Antibody Fv variants against ribosomal protein uL23

The starting design is an antibody Fv modelled against large ribosomal subunit protein uL23 from Anaeromyxobacter dehalogenans.

Target: MNLAVQDVVKRPLITEKAERAREASRQYAFEVHRDATKIQVKQAVEKLFNVHVLDVRTAIARGKNKRVGRNVGRRPNWKKAYVTLKEGDTIALFEGT

Starting design: VH: QVQLQESGPGLVKPSETLSLTCTVSGFSVSGSDWHWVRQAPGKGLEWLGVIYTGGNTEYNTPFTSRLTISVDTSKNQFSLKLSSVTAADTAVYYCAREDLFVIRHWGQGTLVTVSS VL: EIVLTQSPDFQSVTPKEKVTITCRASQSAYGFLHWYQQKPDQSPKLLIKHAEYLLSGIPSRFSGSGSGTDFTLTINSLEAEDAATYYCQQDLLSPWTFGQGTKLEIK

This is the structural model for those sequences.
Amino acid sequence: MNLAVQDVVKRPLITEKAERAREASRQYAFEVHRDATKIQVKQAVEKLFNVHVLDVRTAIARGKNKRVGRNVGRRPNWKKAYVTLKEGDTIALFEGT
Amino acid sequence: QVQLQESGPGLVKPSETLSLTCTVSGFSVSGSDWHWVRQAPGKGLEWLGVIYTGGNTEYNTPFTSRLTISVDTSKNQFSLKLSSVTAADTAVYYCAREDLFVIRHWGQGTLVTVSS
Amino acid sequence: EIVLTQSPDFQSVTPKEKVTITCRASQSAYGFLHWYQQKPDQSPKLLIKHAEYLLSGIPSRFSGSGSGTDFTLTINSLEAEDAATYYCQQDLLSPWTFGQGTKLEIK
Repeated sequence: MNLAVQDVVKRPLITEKAERAREASRQYAFEVHRDATKIQVKQAVEKLFNVHVLDVRTAIARGKNKRVGRNVGRRPNWKKAYVTLKEGDTIALFEGT
Repeated sequence: QVQLQESGPGLVKPSETLSLTCTVSGFSVSGSDWHWVRQAPGKGLEWLGVIYTGGNTEYNTPFTSRLTISVDTSKNQFSLKLSSVTAADTAVYYCAREDLFVIRHWGQGTLVTVSS
Repeated sequence: EIVLTQSPDFQSVTPKEKVTITCRASQSAYGFLHWYQQKPDQSPKLLIKHAEYLLSGIPSRFSGSGSGTDFTLTINSLEAEDAATYYCQQDLLSPWTFGQGTKLEIK
């Protein structure tokens, strides 16, 4: 899919699991467009956060179960990206938030 | 073309629950994230909350105890309930659709007045 | 919470002049800053997303710039139809917030 740079990254993920990944391996987590490629993620993160990206890993995250009513089952899957930055580059949003 | 239309009572008594429905046309309500935003007369825009695809919600801090946003897929609608209203809740209420992660498509807005 | 402060609150402007509206964030919003136009008795209309990307159908006299904490909306040659209130909005961190608005009137 041909995605514009501004349409690739939905939001940074600042969760306890994402924080541990950042501490262990300097990976920064983002929710991204389902159809985003690793190259598109790299380009978008570099543009949006003014950093140099060394590596991108993506995964499909499964939705959590929610309410028993009419809509029983998992929420729709969504795409995560884990982004490794060049040494010396940081994204301050992830620091201490 | 996605179209959004707010509906509900235009007058609500203090302490009661304000209840609004947004009817979605041209797109499945289960296919996007949906927002409520309000605007008191002569004032700026105030974000109330969002319901994400899959049912999770986030609410603006002042509303966390009073606000409920929900989806009805059978009617292709999403809704807002705001309990314990006061005159400060008098506003034009907008429903809105997120497109490519940014609030883009807005309903026409409906004025809700809170008065005895 | 990221507080957005716009400047000016109000400006009376002559047609064809250049208008600059600023939005300052209380902490970095990076590029997650968007601009809306709201004419009297109408719904807001998205003009610019991610600080600088003009939506299709919006006149090219509108432009946006900025990153981090300081953002600018520019109207290079004001038209009478541009009389409206303009809002910046961030969606980097919940809760999503709007600036207080900048009202433009035609002299």

H: and L: mark the binder's heavy and light chains, each numbered sequentially; unprefixed residues are the target's. H:D33 forms a salt bridge with K10, H:L100 rests against D7, and H:F101 lies against V9, K10 and H33. L:Y30, L:F32, L:L92 and L:L93 cover a hydrophobic patch comprising P12, L48, F49, I91 and L93. L:H50 and L:Y53 meet Q6, while L:K49 and L:E52 pair with D7 and K47 respectively.

All structures and changes in binding here are computed, not measured. Each design edits the best so far, called the template.

1. What does L:S94->F do at a CDR-L3 position with no steady target contact? Prediction: The edit is expected to help and enters the template. The phenylalanine makes no lasting contact either, so the contacts do not explain the result.

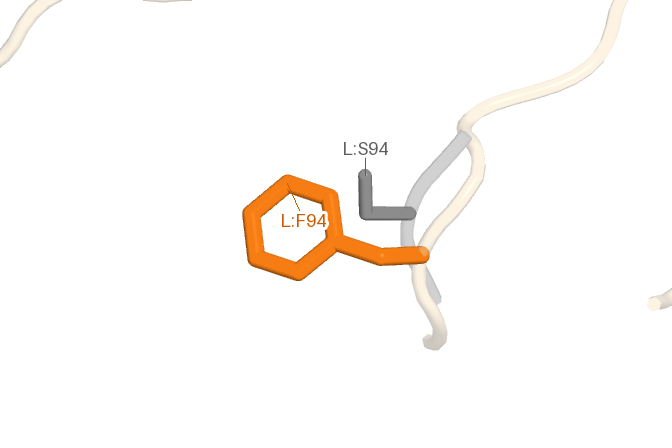
L:S94->F, with no target residue close enough to draw; close-ups show old side chains in gray, new ones in orange and target residues in blue. The close-ups each come from a single predicted structure, whose polar contacts are dashed; the description keeps to bonds found in a majority of the models.

2. H:Y52 grazes K10 and R11, and L:Y53 rests against Q6. How does H:Y52->F/L:Y53->E fare? Prediction: Predicted affinity falls sharply, and the template stays. No reliable pose emerges. Trading the ring beside Q6 for a carboxylate may cost packing, but this design cannot separate the two edits.

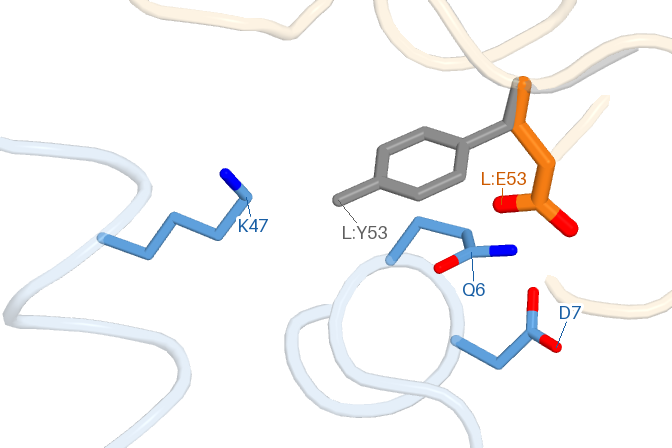
L:Y53->E, laid onto the template's pose, with target Q6, D7 and K47.

3. What follows from H:F101->Y, which adds a hydroxyl to the CDR-H3 ring now touching D7, V9, K10 and H33? Prediction: The design is predicted to bind worse and is set aside. Its placement is uncertain, so no contact explains why the hydroxyl is disfavored in this template.

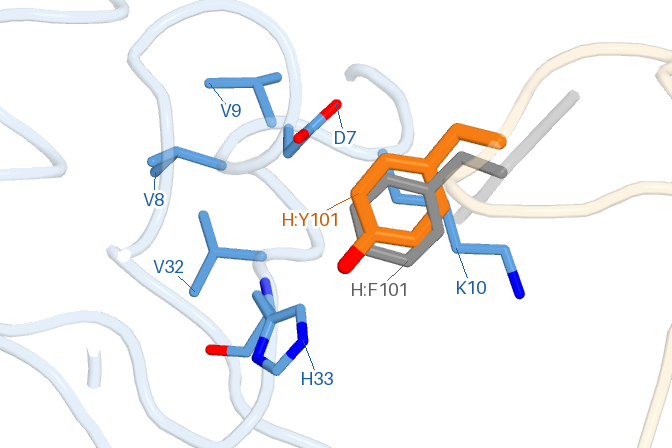
H:F101->Y among target D7, V8, V9, K10, V32 and H33.

4. How does L:Y53->L, replacing the CDR-L2 ring against Q6, affect binding? Prediction: There is a large predicted loss, so tyrosine stays. The new contacts cannot be assigned reliably. A branched leucine may be a poor substitute for a flat ring beside glutamine.

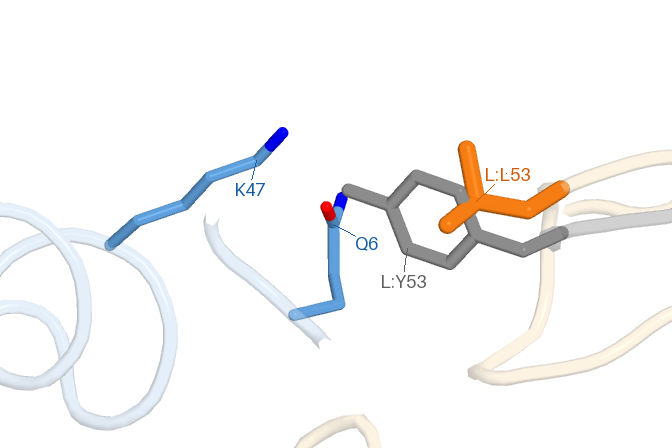
L:Y53->L beside target Q6 and K47.

5. In CDR-H2, H:N56 hydrogen-bonds to K66; in CDR-L3, L:D91 has no steady target partner. What comes of H:N56->P/L:D91->N? Prediction: The predicted effect is positive, and both edits are carried forward. Proline packs against K66 in place of the hydrogen bond, while L:N91 still lacks a partner. A stiffer loop or the removal of a charge could contribute, but neither edit is isolated.

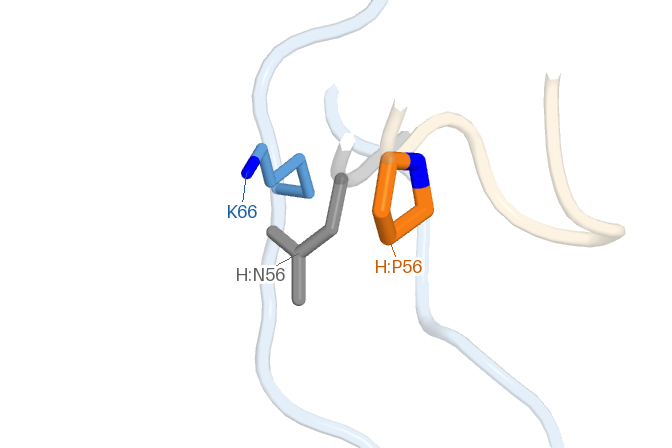
H:N56->P beside target K66.

6. H:P56 touches K66, while L:Y30 in CDR-L1 lies against F49 and L93 and hydrogen-bonds to the backbone of A92 and L93. What does H:P56->N/L:Y30->G do? Prediction: The pair is expected to hurt greatly and is dropped. The model finds no dependable pose. Stripping away the tyrosine's packing and hydrogen bonds is a plausible cause, though the proline's removal may share in it.

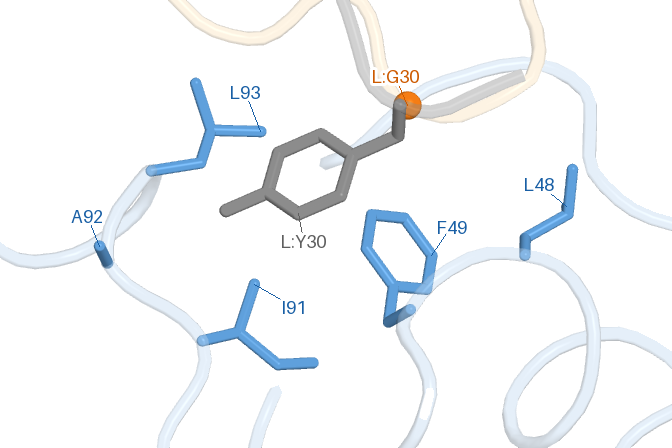
L:Y30->G, laid onto the template's pose, with target L48, F49, I91, A92 and L93.

7. H:D33 in CDR-H1 pairs with K10, and L:Y53 now touches Q6 and K47. How does H:D33->Q/L:Y53->L compare? Prediction: It is predicted to bind far worse, and the template stands. The pose is unresolved. Neutral glutamine cannot keep a salt bridge, but the leucine edit alone brings a large predicted loss in design 4, so the glutamine's share is unknown.

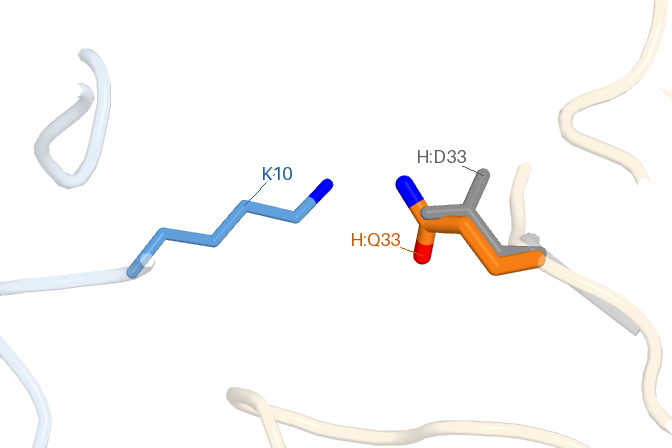
H:D33->Q, laid onto the template's pose, with target K10.

8. What happens when H:L100->G removes the CDR-H3 side chain resting on D7? Prediction: Predicted affinity falls steeply, and leucine is retained. The binder cannot be placed with confidence. Glycine offers no side chain for packing and may also loosen the loop that holds H:F101.

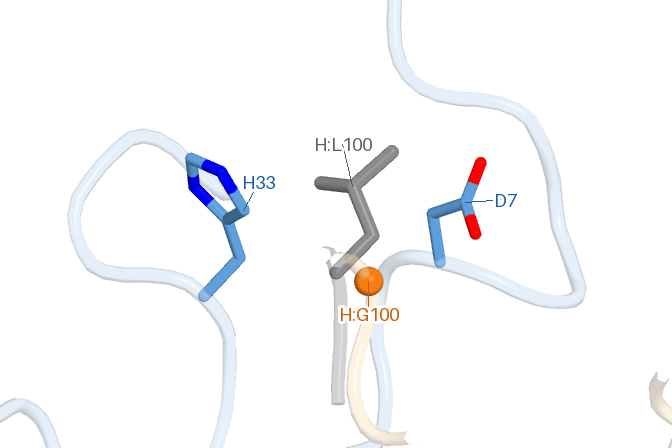
H:L100->G near target D7 and H33.

9. H:Y52 in CDR-H2 only brushes K10. What is the effect of H:Y52->E? Prediction: Predicted affinity rises, and this becomes the template. The glutamate forms salt bridges with K10, R11 and R75, and L:F94 now packs against R11. A carboxylate probably suits this cluster of positive charges better than a loosely placed ring.

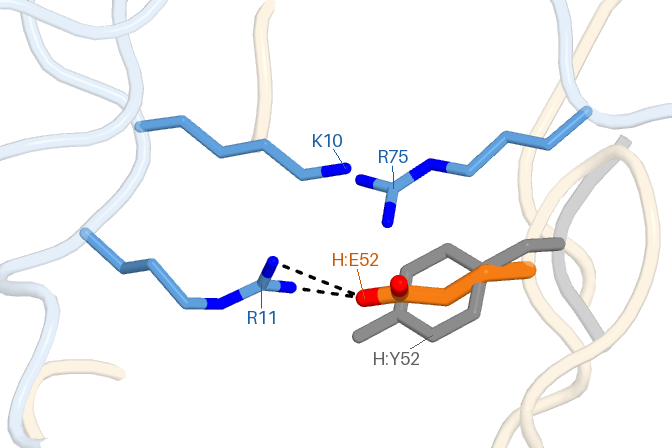
H:Y52->E with target K10, R11 and R75.

10. In the same loop, H:G54 skims K64, G73, R74 and R75. What does H:G54->D change? Prediction: Predicted binding is about level, so glycine stays. The aspartate lies against R75 and makes a backbone hydrogen bond with it. The cost of shedding water or losing glycine's flexibility may offset these contacts.

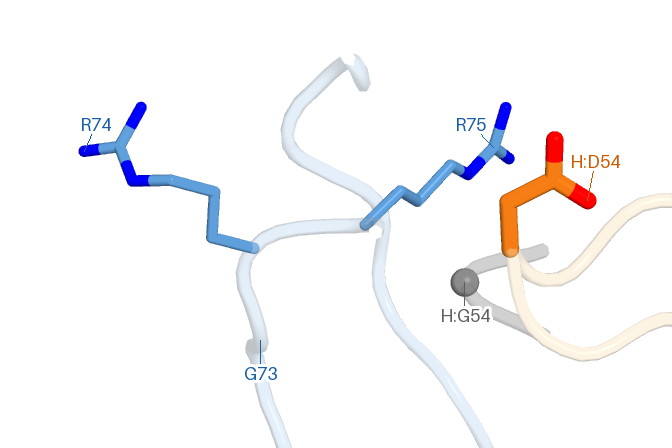
H:G54->D with target G73, R74 and R75.

11. How does L:Y53->S fare, putting a small polar residue where tyrosine meets Q6? Prediction: The predicted effect is strongly negative, and the template is unchanged. No trustworthy pose results. Together with the leucine variant, this suggests that neither a hydroxyl nor hydrophobic bulk alone replaces the tyrosine's broad ring.

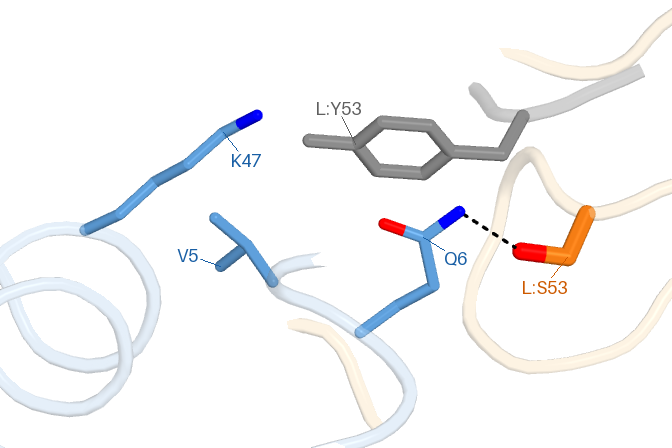
L:Y53->S near target V5, Q6 and K47.

12. H:F101 now touches V9, K10 and H33. What does H:F101->Y do in the current template? Prediction: Here it brings a predicted gain and is kept. Tyrosine touches the same three residues, so the contacts do not explain the contrast with design 3. The template has since acquired H:P56, L:N91 and H:E52, which may subtly alter how the ring sits.

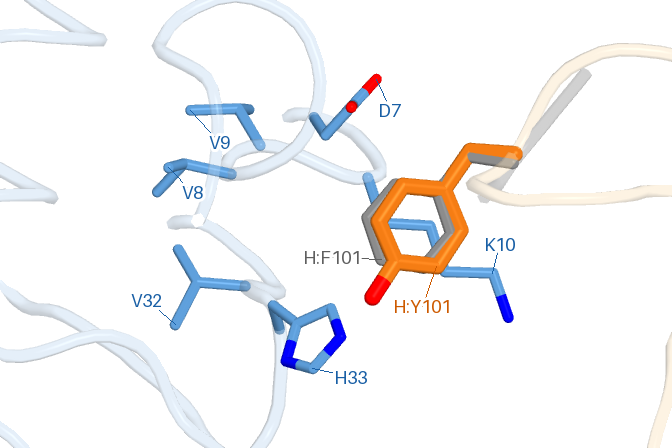
H:F101->Y with target D7, V8, V9, K10, V32 and H33.

13. L:H50 in CDR-L2 lies against Q6 and hydrogen-bonds to its backbone. What follows from L:H50->F? Prediction: The edit is expected to hurt badly and is not kept. Phenylalanine still touches Q6 but loses the hydrogen bond, while H:Y101 trades its contact with H33 for one with D7. Histidine's polar ring nitrogen probably helps position the binder.

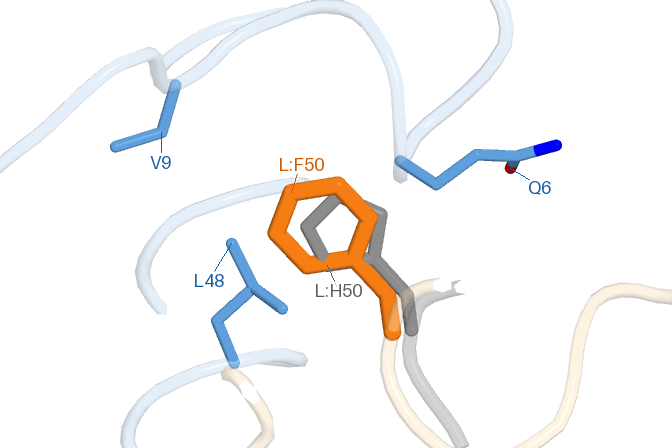
L:H50->F with target Q6, V9 and L48.

14. What does H:G31->D do at a CDR-H1 position without a steady target partner? Prediction: Predicted affinity is essentially unchanged, and the template stays. The aspartate finds no partner either, which likely explains why the added charge matters so little.

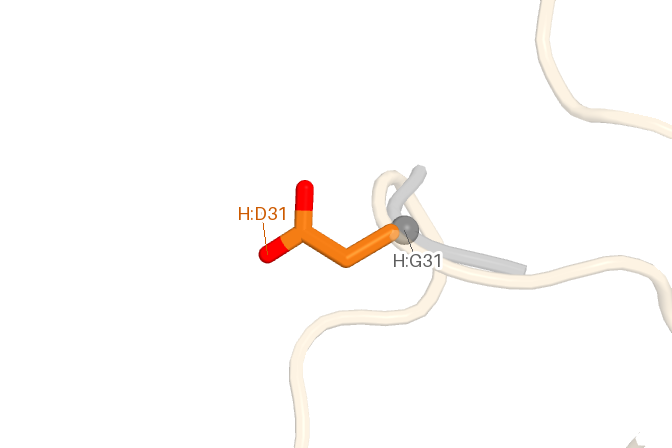
H:G31->D, with no target residue near enough to draw.

15. L:Y30 now rests against F49 and I91 and hydrogen-bonds to the A92 backbone. How does L:Y30->R compare? Prediction: The design is predicted to bind much worse, so tyrosine remains. Its pose is uncertain. Flexible, charged arginine probably suits this hydrophobic patch poorly and, like glycine in design 6, supplies no aromatic ring.

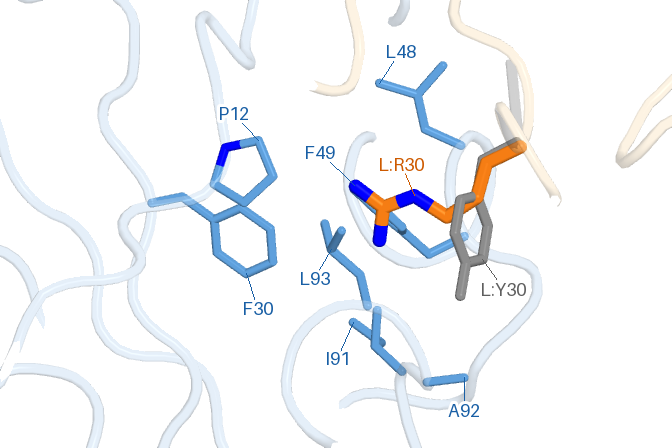
L:Y30->R, laid onto the template's pose, with target residues including F49, I91, A92 and L93.

The best overall is design 12, which carries H:Y52->E/H:N56->P/H:F101->Y/L:D91->N/L:S94->F. It is predicted to bind far better than the start, and its interface is modelled with confidence.

Final design: VH: QVQLQESGPGLVKPSETLSLTCTVSGFSVSGSDWHWVRQAPGKGLEWLGVIETGGPTEYNTPFTSRLTISVDTSKNQFSLKLSSVTAADTAVYYCAREDLYVIRHWGQGTLVTVSS VL: EIVLTQSPDFQSVTPKEKVTITCRASQSAYGFLHWYQQKPDQSPKLLIKHAEYLLSGIPSRFSGSGSGTDFTLTINSLEAEDAATYYCQQNLLFPWTFGQGTKLEIK

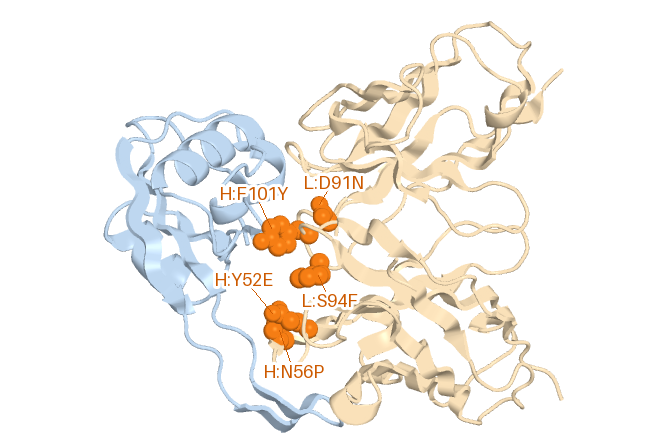
The final complex, with the target pale blue, the binder pale orange and side chains that differ from the start as orange spheres.

Against this target, the predictions favor acidic side chains that reach the basic cluster: H:E52 at K10 and R75, alongside H:D33 at K10. Extra acids that form no salt bridge, at H:31 or H:54, bring no clear predicted gain. The best model also has H:P56 against R75 and L:F94 against R11, though the proline's benefit is not separated from that of L:N91.

For packing, the predictions favor tyrosine at L:30 on the hydrophobic patch, tyrosine at L:53 and a hydrogen-bonding histidine at L:50 around Q6, and leucine at H:100 against D7. H:101 holds an aromatic ring against V9, K10 and H33, with tyrosine preferred only in the later template. The edits to avoid, as modelled, are those that remove either light-chain tyrosine ring, the H:L100 side chain or the hydrogen bond to the Q6 backbone.